# A nanobody interface on a DUF7344 protein

## The starting interface

The starting design was a 120-residue nanobody (VHH) set against a largely helical surface of its target, a DUF7344 domain-containing protein from Halobacteriales. All structures and binding effects here are model predictions, and experiments might show something different.

Target sequence: MVHQDRTTVSERIDRSCELLRSAYRRRIIYALRRGGPASVGELADVVTAVGLVEDRQRAIASLVHTHLPKLSEAGVIEYEGAEETVSLAESVEELEPLLTVAARQEVDNEHLPFSGGNRRTDAVAGKVPE

Starting binder sequence: QVQLQESGGGLVQAGGSLRLSCAASGSVFRTNVMGWYRQAPGKQRELLASISIDGITFYADSVKDRFTISRDNAKNTVYLQINSLKPEDTAVYYCNSERYGDRGIEGDYWGQGTQVTVSS

Predicted starting complex, target first:
Amino acid sequence: MVHQDRTTVSERIDRSCELLRSAYRRRIIYALRRGGPASVGELADVVTAVGLVEDRQRAIASLVHTHLPKLSEAGVIEYEGAEETVSLAESVEELEPLLTVAARQEVDNEHLPFSGGNRRTDAVAGKVPE
Amino acid sequence: QVQLQESGGGLVQAGGSLRLSCAASGSVFRTNVMGWYRQAPGKQRELLASISIDGITFYADSVKDRFTISRDNAKNTVYLQINSLKPEDTAVYYCNSERYGDRGIEGDYWGQGTQVTVSS
Repeated sequence: MVHQDRTTVSERIDRSCELLRSAYRRRIIYALRRGGPASVGELADVVTAVGLVEDRQRAIASLVHTHLPKLSEAGVIEYEGAEETVSLAESVEELEPLLTVAARQEVDNEHLPFSGGNRRTDAVAGKVPE
Repeated sequence: QVQLQESGGGLVQAGGSLRLSCAASGSVFRTNVMGWYRQAPGKQRELLASISIDGITFYADSVKDRFTISRDNAKNTVYLQINSLKPEDTAVYYCNSERYGDRGIEGDYWGQGTQVTVSS
């Protein structure tokens, strides 16, 4: 075994960044953390409410064809199809360092779809992990 | 240049069936999610079904048990089998190709549409 700690960490960071670069996927994870298991329709309401997509049906299609499969393939959620509930899975823990930073910037000042409406104060001065 | 071409629409009796076809360019077909929408007069366009290259499907609740989407990768063609047709299924049916990106739909192509008319 070659000592390549920075290479292995770098690859893990790259994978986490790839999963989290999508506002869709971040909002899905936030919703599941706050409200627990949710239907695809409920998650579609989340992404529609924050303005990522206008059309609920297209939101559902986006989740079913792209975002939920990506998260499931990475072990971040359990998802077996559009008729099943979606829940967090074990590998979400690997995303925690980046999720914590992102959530402090965007969730602390925005409404979560399960709580209804928009809630946001300016997060510019928010605490950021160092 | 035509990217998507629908066919198979027409006049059909209530209770009948039609098979709609959509031929796509190979690059569009392989890189995008293929789907079917419809729009009746005075109504919003609605997504009915969609299918990925890997065969993952989505169906709207309104048509789930009556419509079937499928694809023939060798022919770059997607189909919509529409069964047990009702007068309220009368609409223009559109083939669509979409890429679902990290912040939304990044691009889409639409066919010209094919009319389906269901008579009593």

Residues are numbered sequentially along each chain, not by an antibody scheme.

Binder V33 in CDR1, S50 in CDR2 and Y100 in CDR3 gathered around target H65, while binder F58 rested on target I60 and V64. Target R58 formed salt bridges with binder E98 and D108, hydrogen-bonded to framework Y37 and lay against binder I105. Framework L47 met target Q57. In CDR3, G101 made a backbone hydrogen bond with target H67, and D102 paired with target R21 and R25.

Each candidate was built from, and compared with, the best design so far, called the incumbent.

## Around target H65 and along CDR3

The first candidate combined V33W and E98Q. Binder V33 had rested on target H65, and E98 had paired with target R58. Introducing these mutations gave a large decline in predicted binding. No reliable pose emerged, so new contacts could not be assigned. Tryptophan may have crowded the histidine, and glutamine removed a charge, but the effects could not be separated.

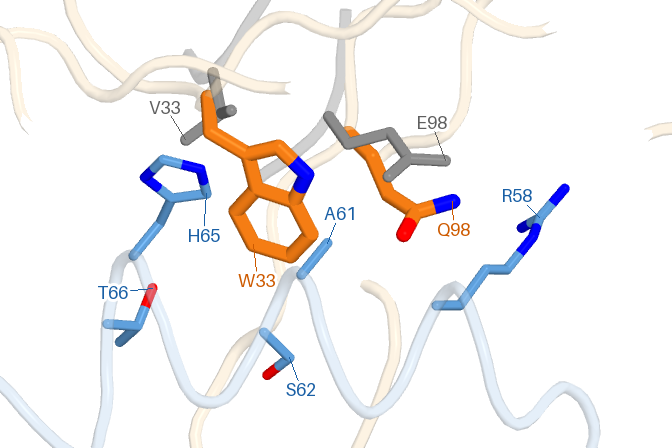
V33W and E98Q beside target R58, A61, S62, H65 and T66, with old side chains in gray, new ones in orange and target residues in blue. Throughout, dashed lines are the polar contacts of just the one model drawn; the discussion ignores those that don't recur across predictions.

I51Y and S52L altered adjacent CDR2 residues that had only grazed target H65. Against the incumbent, this variant lost on predicted affinity. The binder shifted: Y51 found no lasting partner, while L52 lay against target I60, A61 and V64 and made a backbone hydrogen bond with H65. Binder S50 lost both its hydrogen bond and its packing with target H65, and D102 stopped packing against target R21. The new hydrophobic contacts apparently did not repay what the shift cost.

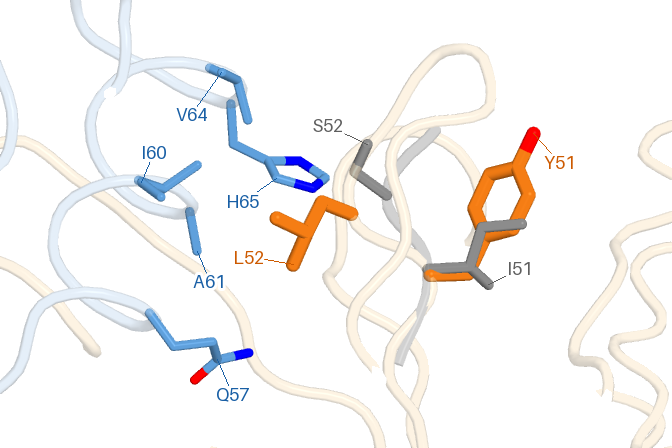
I51Y and S52L near target Q57, I60, A61, V64 and H65, with the earlier binder superimposed on the new pose.

S50G and I56L also fell in CDR2. Binder S50 had hydrogen-bonded to target H65, whereas I56 had lightly brushed target V64, H65 and P69. When both were applied, binding was predicted to weaken sharply. The variant could not be placed with confidence. Glycine removes the serine hydroxyl and loosens the backbone, which offered a plausible cause, although the leucine may have contributed.

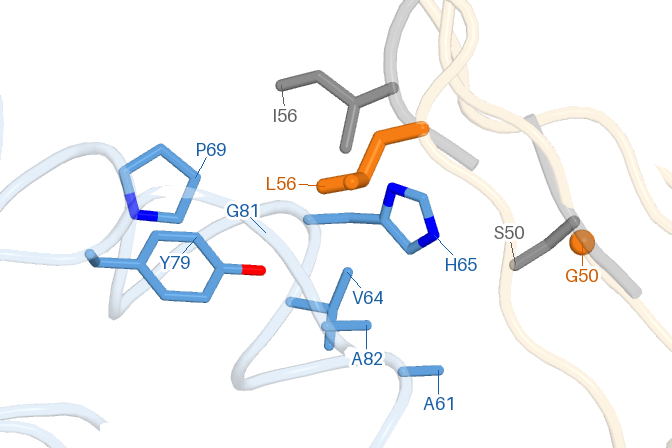
S50G and I56L with nearby target residues, including V64, H65 and P69.

Y100L and D102M changed CDR3. Binder Y100 had covered target A61, S62 and H65, while D102 had salt-bridged target R21 and R25 and made a backbone hydrogen bond with S22. The pair left the nanobody a much weaker predicted binder, with no dependable pose. Methionine cannot form salt bridges and leucine lacks tyrosine's broad ring, so either mutation could have removed an anchor.

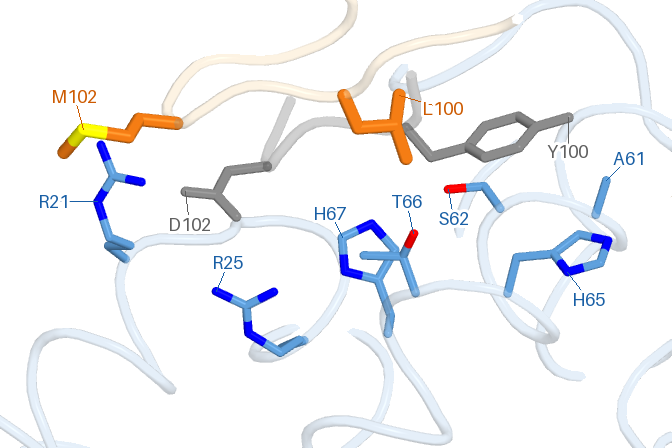
Y100L and D102M overlaid on the earlier design's pose, near target R21, R25, A61, S62 and H65.

S50D and F58Y replaced the CDR2 serine bonded to target H65 and the phenylalanine lying on target I60 and V64. With these mutations, computed binding came out about equal to the incumbent's, and neither was kept. Binder D50 retained the hydrogen bond and packing at target H65, suggesting that a carboxylate could stand in for the hydroxyl. Y58 held target I60 but not V64, and binder I56 settled against target H65. These small changes may have balanced out.

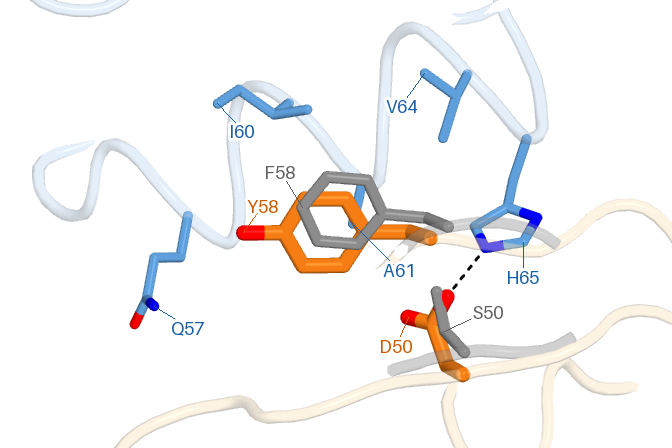
S50D and F58Y beside target Q57, I60, A61, V64 and H65.

S52L was next paired with Y100D. Binder S52 had been at the fringe of target H65, and Y100 had spanned target A61, S62 and H65. The prediction was for far worse binding, and no trustworthy complex was obtained. A short, charged aspartate would probably leave much of the tyrosine's footprint uncovered, though the leucine could also have been responsible.

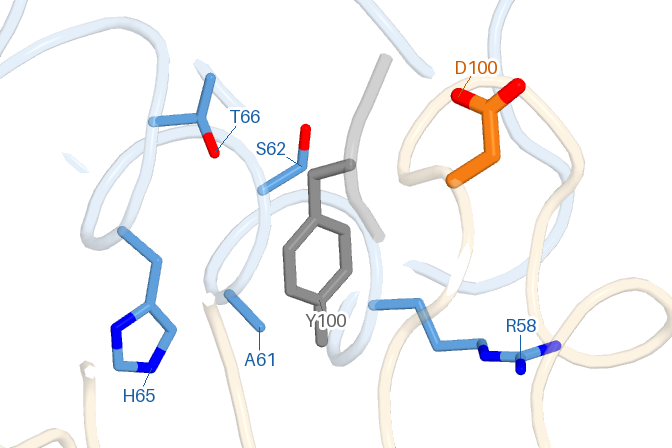
Y100D overlaid on the earlier design's pose, with target R58, A61, S62, H65 and T66.

## The target arginines and the edge of CDR2

R103Y and D108E were made in CDR3, where R103 had skimmed target Y24 and D108 had paired with target R58. Introducing them gave an improvement in predicted binding, and this candidate became the incumbent. Binder Y103 rested on target A23, and E108 preserved the salt bridge. Removing a positive charge near target R21 and R25 may have eased repulsion, and the longer glutamate may have reached target R58 more comfortably. Neither mutation was tested alone.

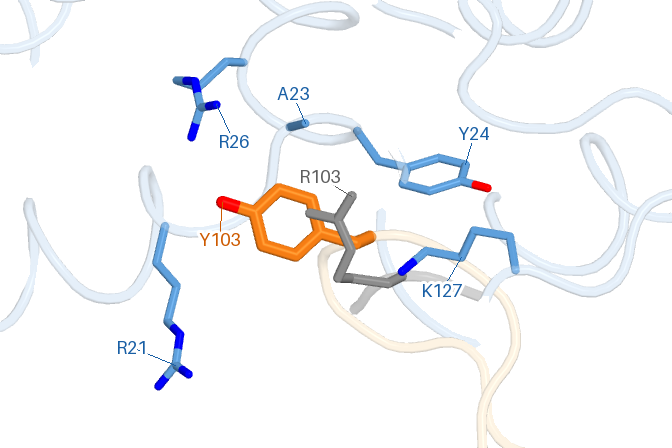
R103Y among target residues including R21, A23, Y24 and R26.

I56H and Y103W followed. In the new incumbent, binder I56 lay against target V64 and Y103 against target A23. Compared with that design, the variant lost on modelled affinity. H56 touched target P69, while W103 packed against target R21 and hydrogen-bonded to its backbone. Binder Y100 gained a backbone hydrogen bond with target T66 but left H65. The bond between binder G101 and target H67 disappeared, as did the packing of binder Y37 on target R58, and binder D102 approached the similarly charged target E18. The larger ring may have displaced CDR3, although the histidine's share was unknown.

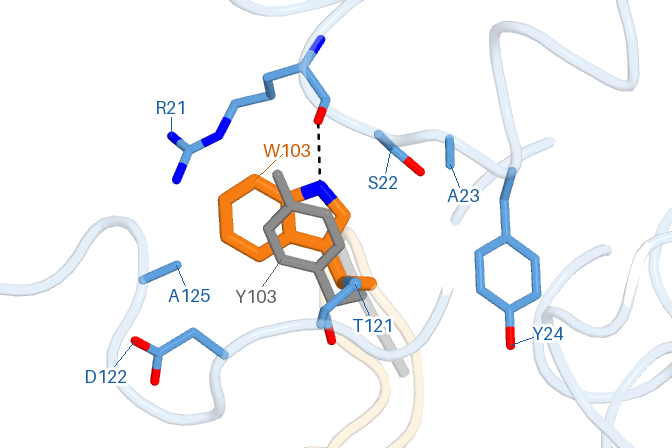
Y103W with target residues including R21, S22, A23 and Y24.

S52V and Y100F replaced the CDR2 serine that grazed target H65 and the CDR3 tyrosine on target A61, S62 and H65. When they were applied, the hold on the target was expected to weaken greatly. V52 now packed against target H65, whereas F100 kept only target A61 and S62. These modest changes did not explain so large a loss. The tyrosine hydroxyl may have mattered, or a branched, nonpolar residue may have suited binder position 52 poorly.

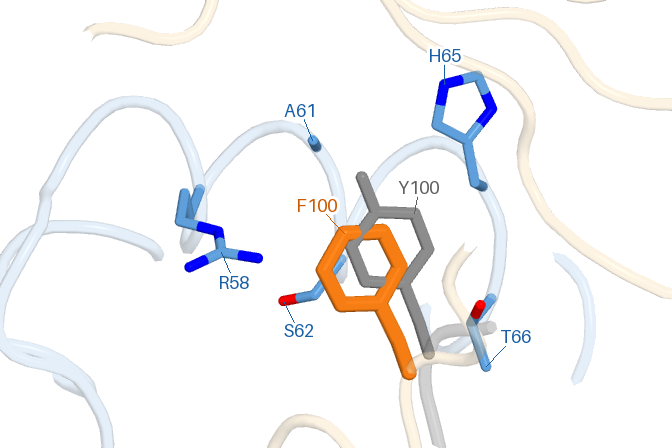
Y100F beside target R58, A61, S62, H65 and T66.

S52D and E98A changed the same serine at the margin of target H65, along with the CDR3 glutamate paired with target R58. They left the nanobody a stronger predicted binder and were carried forward with R103Y and D108E. D52 hydrogen-bonded to target H65 and packed against it, while A98 had no persistent contact. Binder L47 recovered its backbone hydrogen bond with target Q57, and F58 its packing on target V64. Binder Y100 exchanged its contact with target H65 for a backbone hydrogen bond with T66, and framework Y37 released target R58. Aspartate is a good acceptor for a histidine NH and may have driven the gain, but the smaller alanine could also have let the binder settle differently.

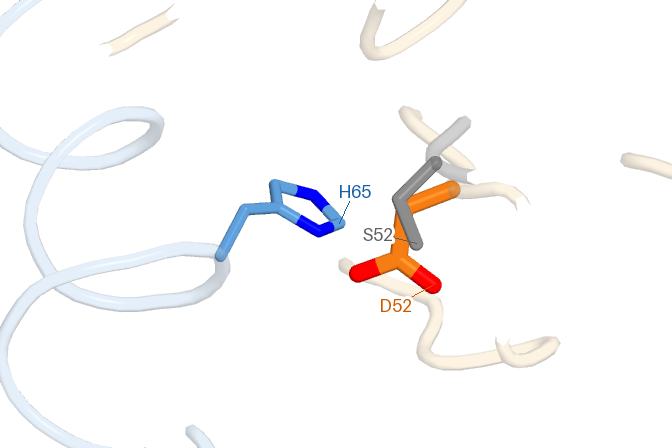
S52D next to target H65.

## CDR1 and the neighbouring loops

V33L in CDR1 was combined with T57L in CDR2. Binder V33 had rested on target H65, and T57 had scarcely reached target V64. With this pair, predicted binding came out weaker than the incumbent's. L33 still lay on target H65, and L57 only brushed target V64 and H65. The contacts offered no clear explanation, although leucine may have fitted beside the histidine less well than valine.

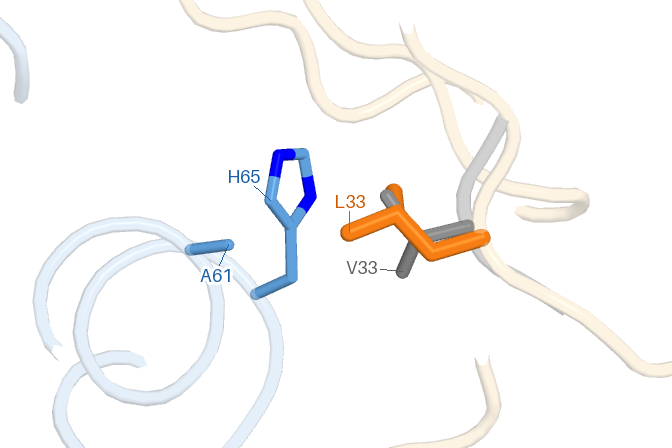
V33L beside target A61 and H65.

V33Y and D102W replaced the valine on target H65 and the CDR3 aspartate, which by now formed salt bridges with target R21, R25 and K70 despite lying near E18. The computed verdict was much poorer binding, and the pose was too uncertain to interpret. As with D102M, the variant lacked a negative charge to meet this basic patch, and as with V33W, it put a large ring at a site occupied by valine. Either could have accounted for the result.

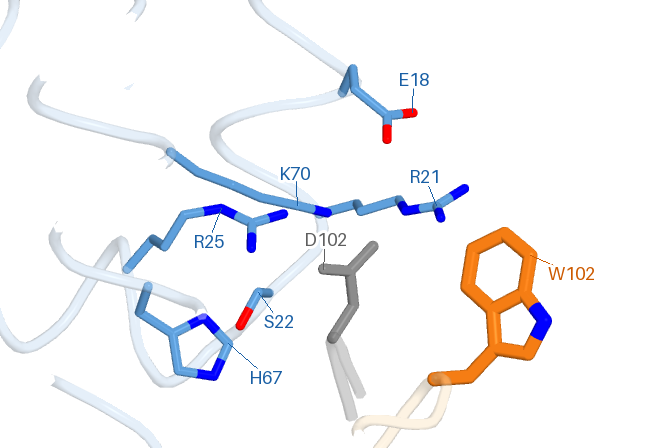
D102W overlaid on the earlier design's pose, with target E18, R21, S22, R25, H67 and K70.

V33F and I105V altered the CDR1 contact with target H65 and a CDR3 contact with target R58. Introducing them produced a steep decline in modelled binding. F33 remained on the histidine, but the shorter V105 hardly reached the arginine. Binder D102 lost its salt bridge with target K70, and Y103 lost the hydrogen bond and packing it had made with target R21 in the incumbent. Extra bulk at position 33, reduced support at 105, or both may have unsettled CDR3.

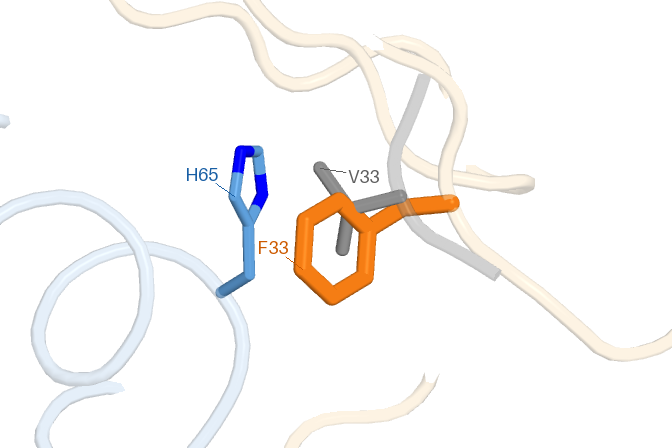
V33F next to target H65.

I56L in CDR2 and G104P in CDR3 changed peripheral residues: I56 had skimmed target V64, H65 and P69, and G104 target Y24. They left the nanobody a far weaker binder in the prediction. L56 stayed marginal, and P104 had no stable partner. Binder G101 regained its backbone hydrogen bond with target H67, but D102 lost its bonds to target S22 and K70, and Y103 its hydrogen bond to target R21. Proline restricts the backbone and may have distorted the adjacent residues, although I56L had also appeared in an earlier large loss.

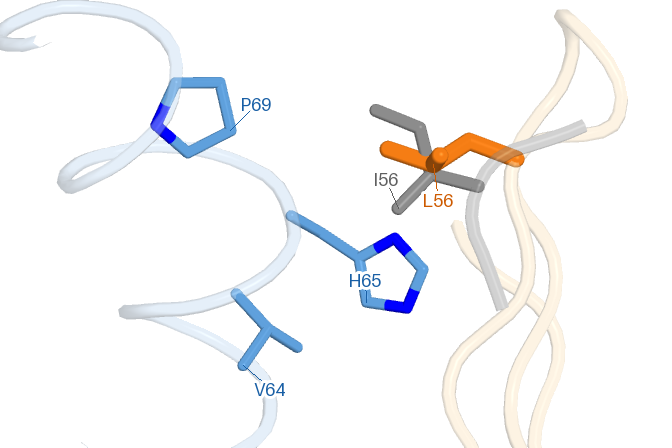
I56L near target V64, H65 and P69.

S50N and Y100R replaced the CDR2 serine bonded to target H65 and the CDR3 tyrosine that met target A61, S62 and T66. When both were applied, binding was predicted to weaken markedly, and no credible pose was found. Arginine would bring a positive charge near target R58, and asparagine may not have reproduced the hydrogen bond made by serine or aspartate. The incumbent was retained.

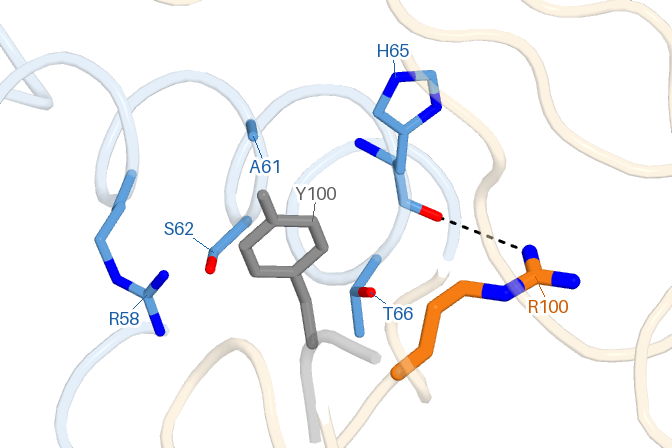
Y100R beside target R58, A61, S62, H65 and T66.

## The interface as a whole

The best design carried S52D, E98A, R103Y and D108E, and its predicted binding was far better than that of the starting design. Its interface was modelled with confidence and also included a salt bridge from framework K64 to target E83 and packing of binder F58 on target A82.

Final binder sequence: QVQLQESGGGLVQAGGSLRLSCAASGSVFRTNVMGWYRQAPGKQRELLASIDIDGITFYADSVKDRFTISRDNAKNTVYLQINSLKPEDTAVYYCNSARYGDYGIEGEYWGQGTQVTVSS

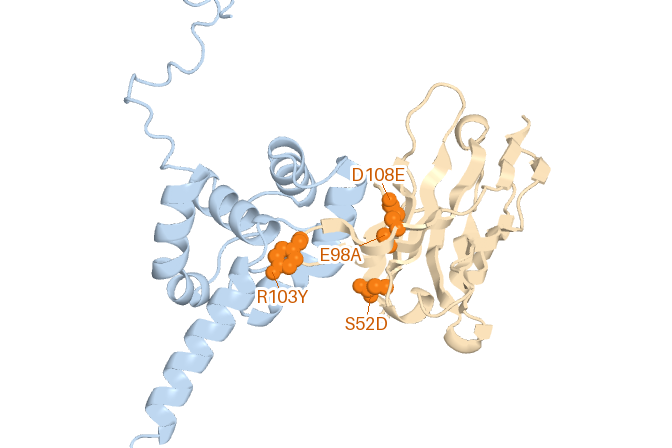
The final complex, with the target in pale blue, the binder in pale orange and the side chains changed by S52D, E98A, R103Y and D108E as orange spheres.

Because mutations came in pairs, preferences at single positions remain inferences. Around target H65, the predictions favored compact binder side chains: valine at 33, serine at 50 (where aspartate was tolerated) and aspartate at 52. Beside these, they favored tyrosine at 100 over target A61 and S62, and an aromatic ring at 58 on target I60. The basic patch of target R21, R25 and K70 was best met by binder D102, followed by tyrosine at 103 and glycine at 104. Target R58 was served by binder I105 and an acid at 108, while the acid at 98 proved dispensable in combination with S52D.

The predictions disfavored every candidate that enlarged binder V33, replaced Y100, removed the charge of D102 or put a hydrophobic residue at 52. Glycine or asparagine at 50, leucine or histidine at 56, tryptophan at 103, proline at 104 and valine at 105 likewise appeared only in weaker predicted binders. Overall, the predictions favored small hydrogen-bonding partners for the target's histidine and well-placed acids for its basic residues.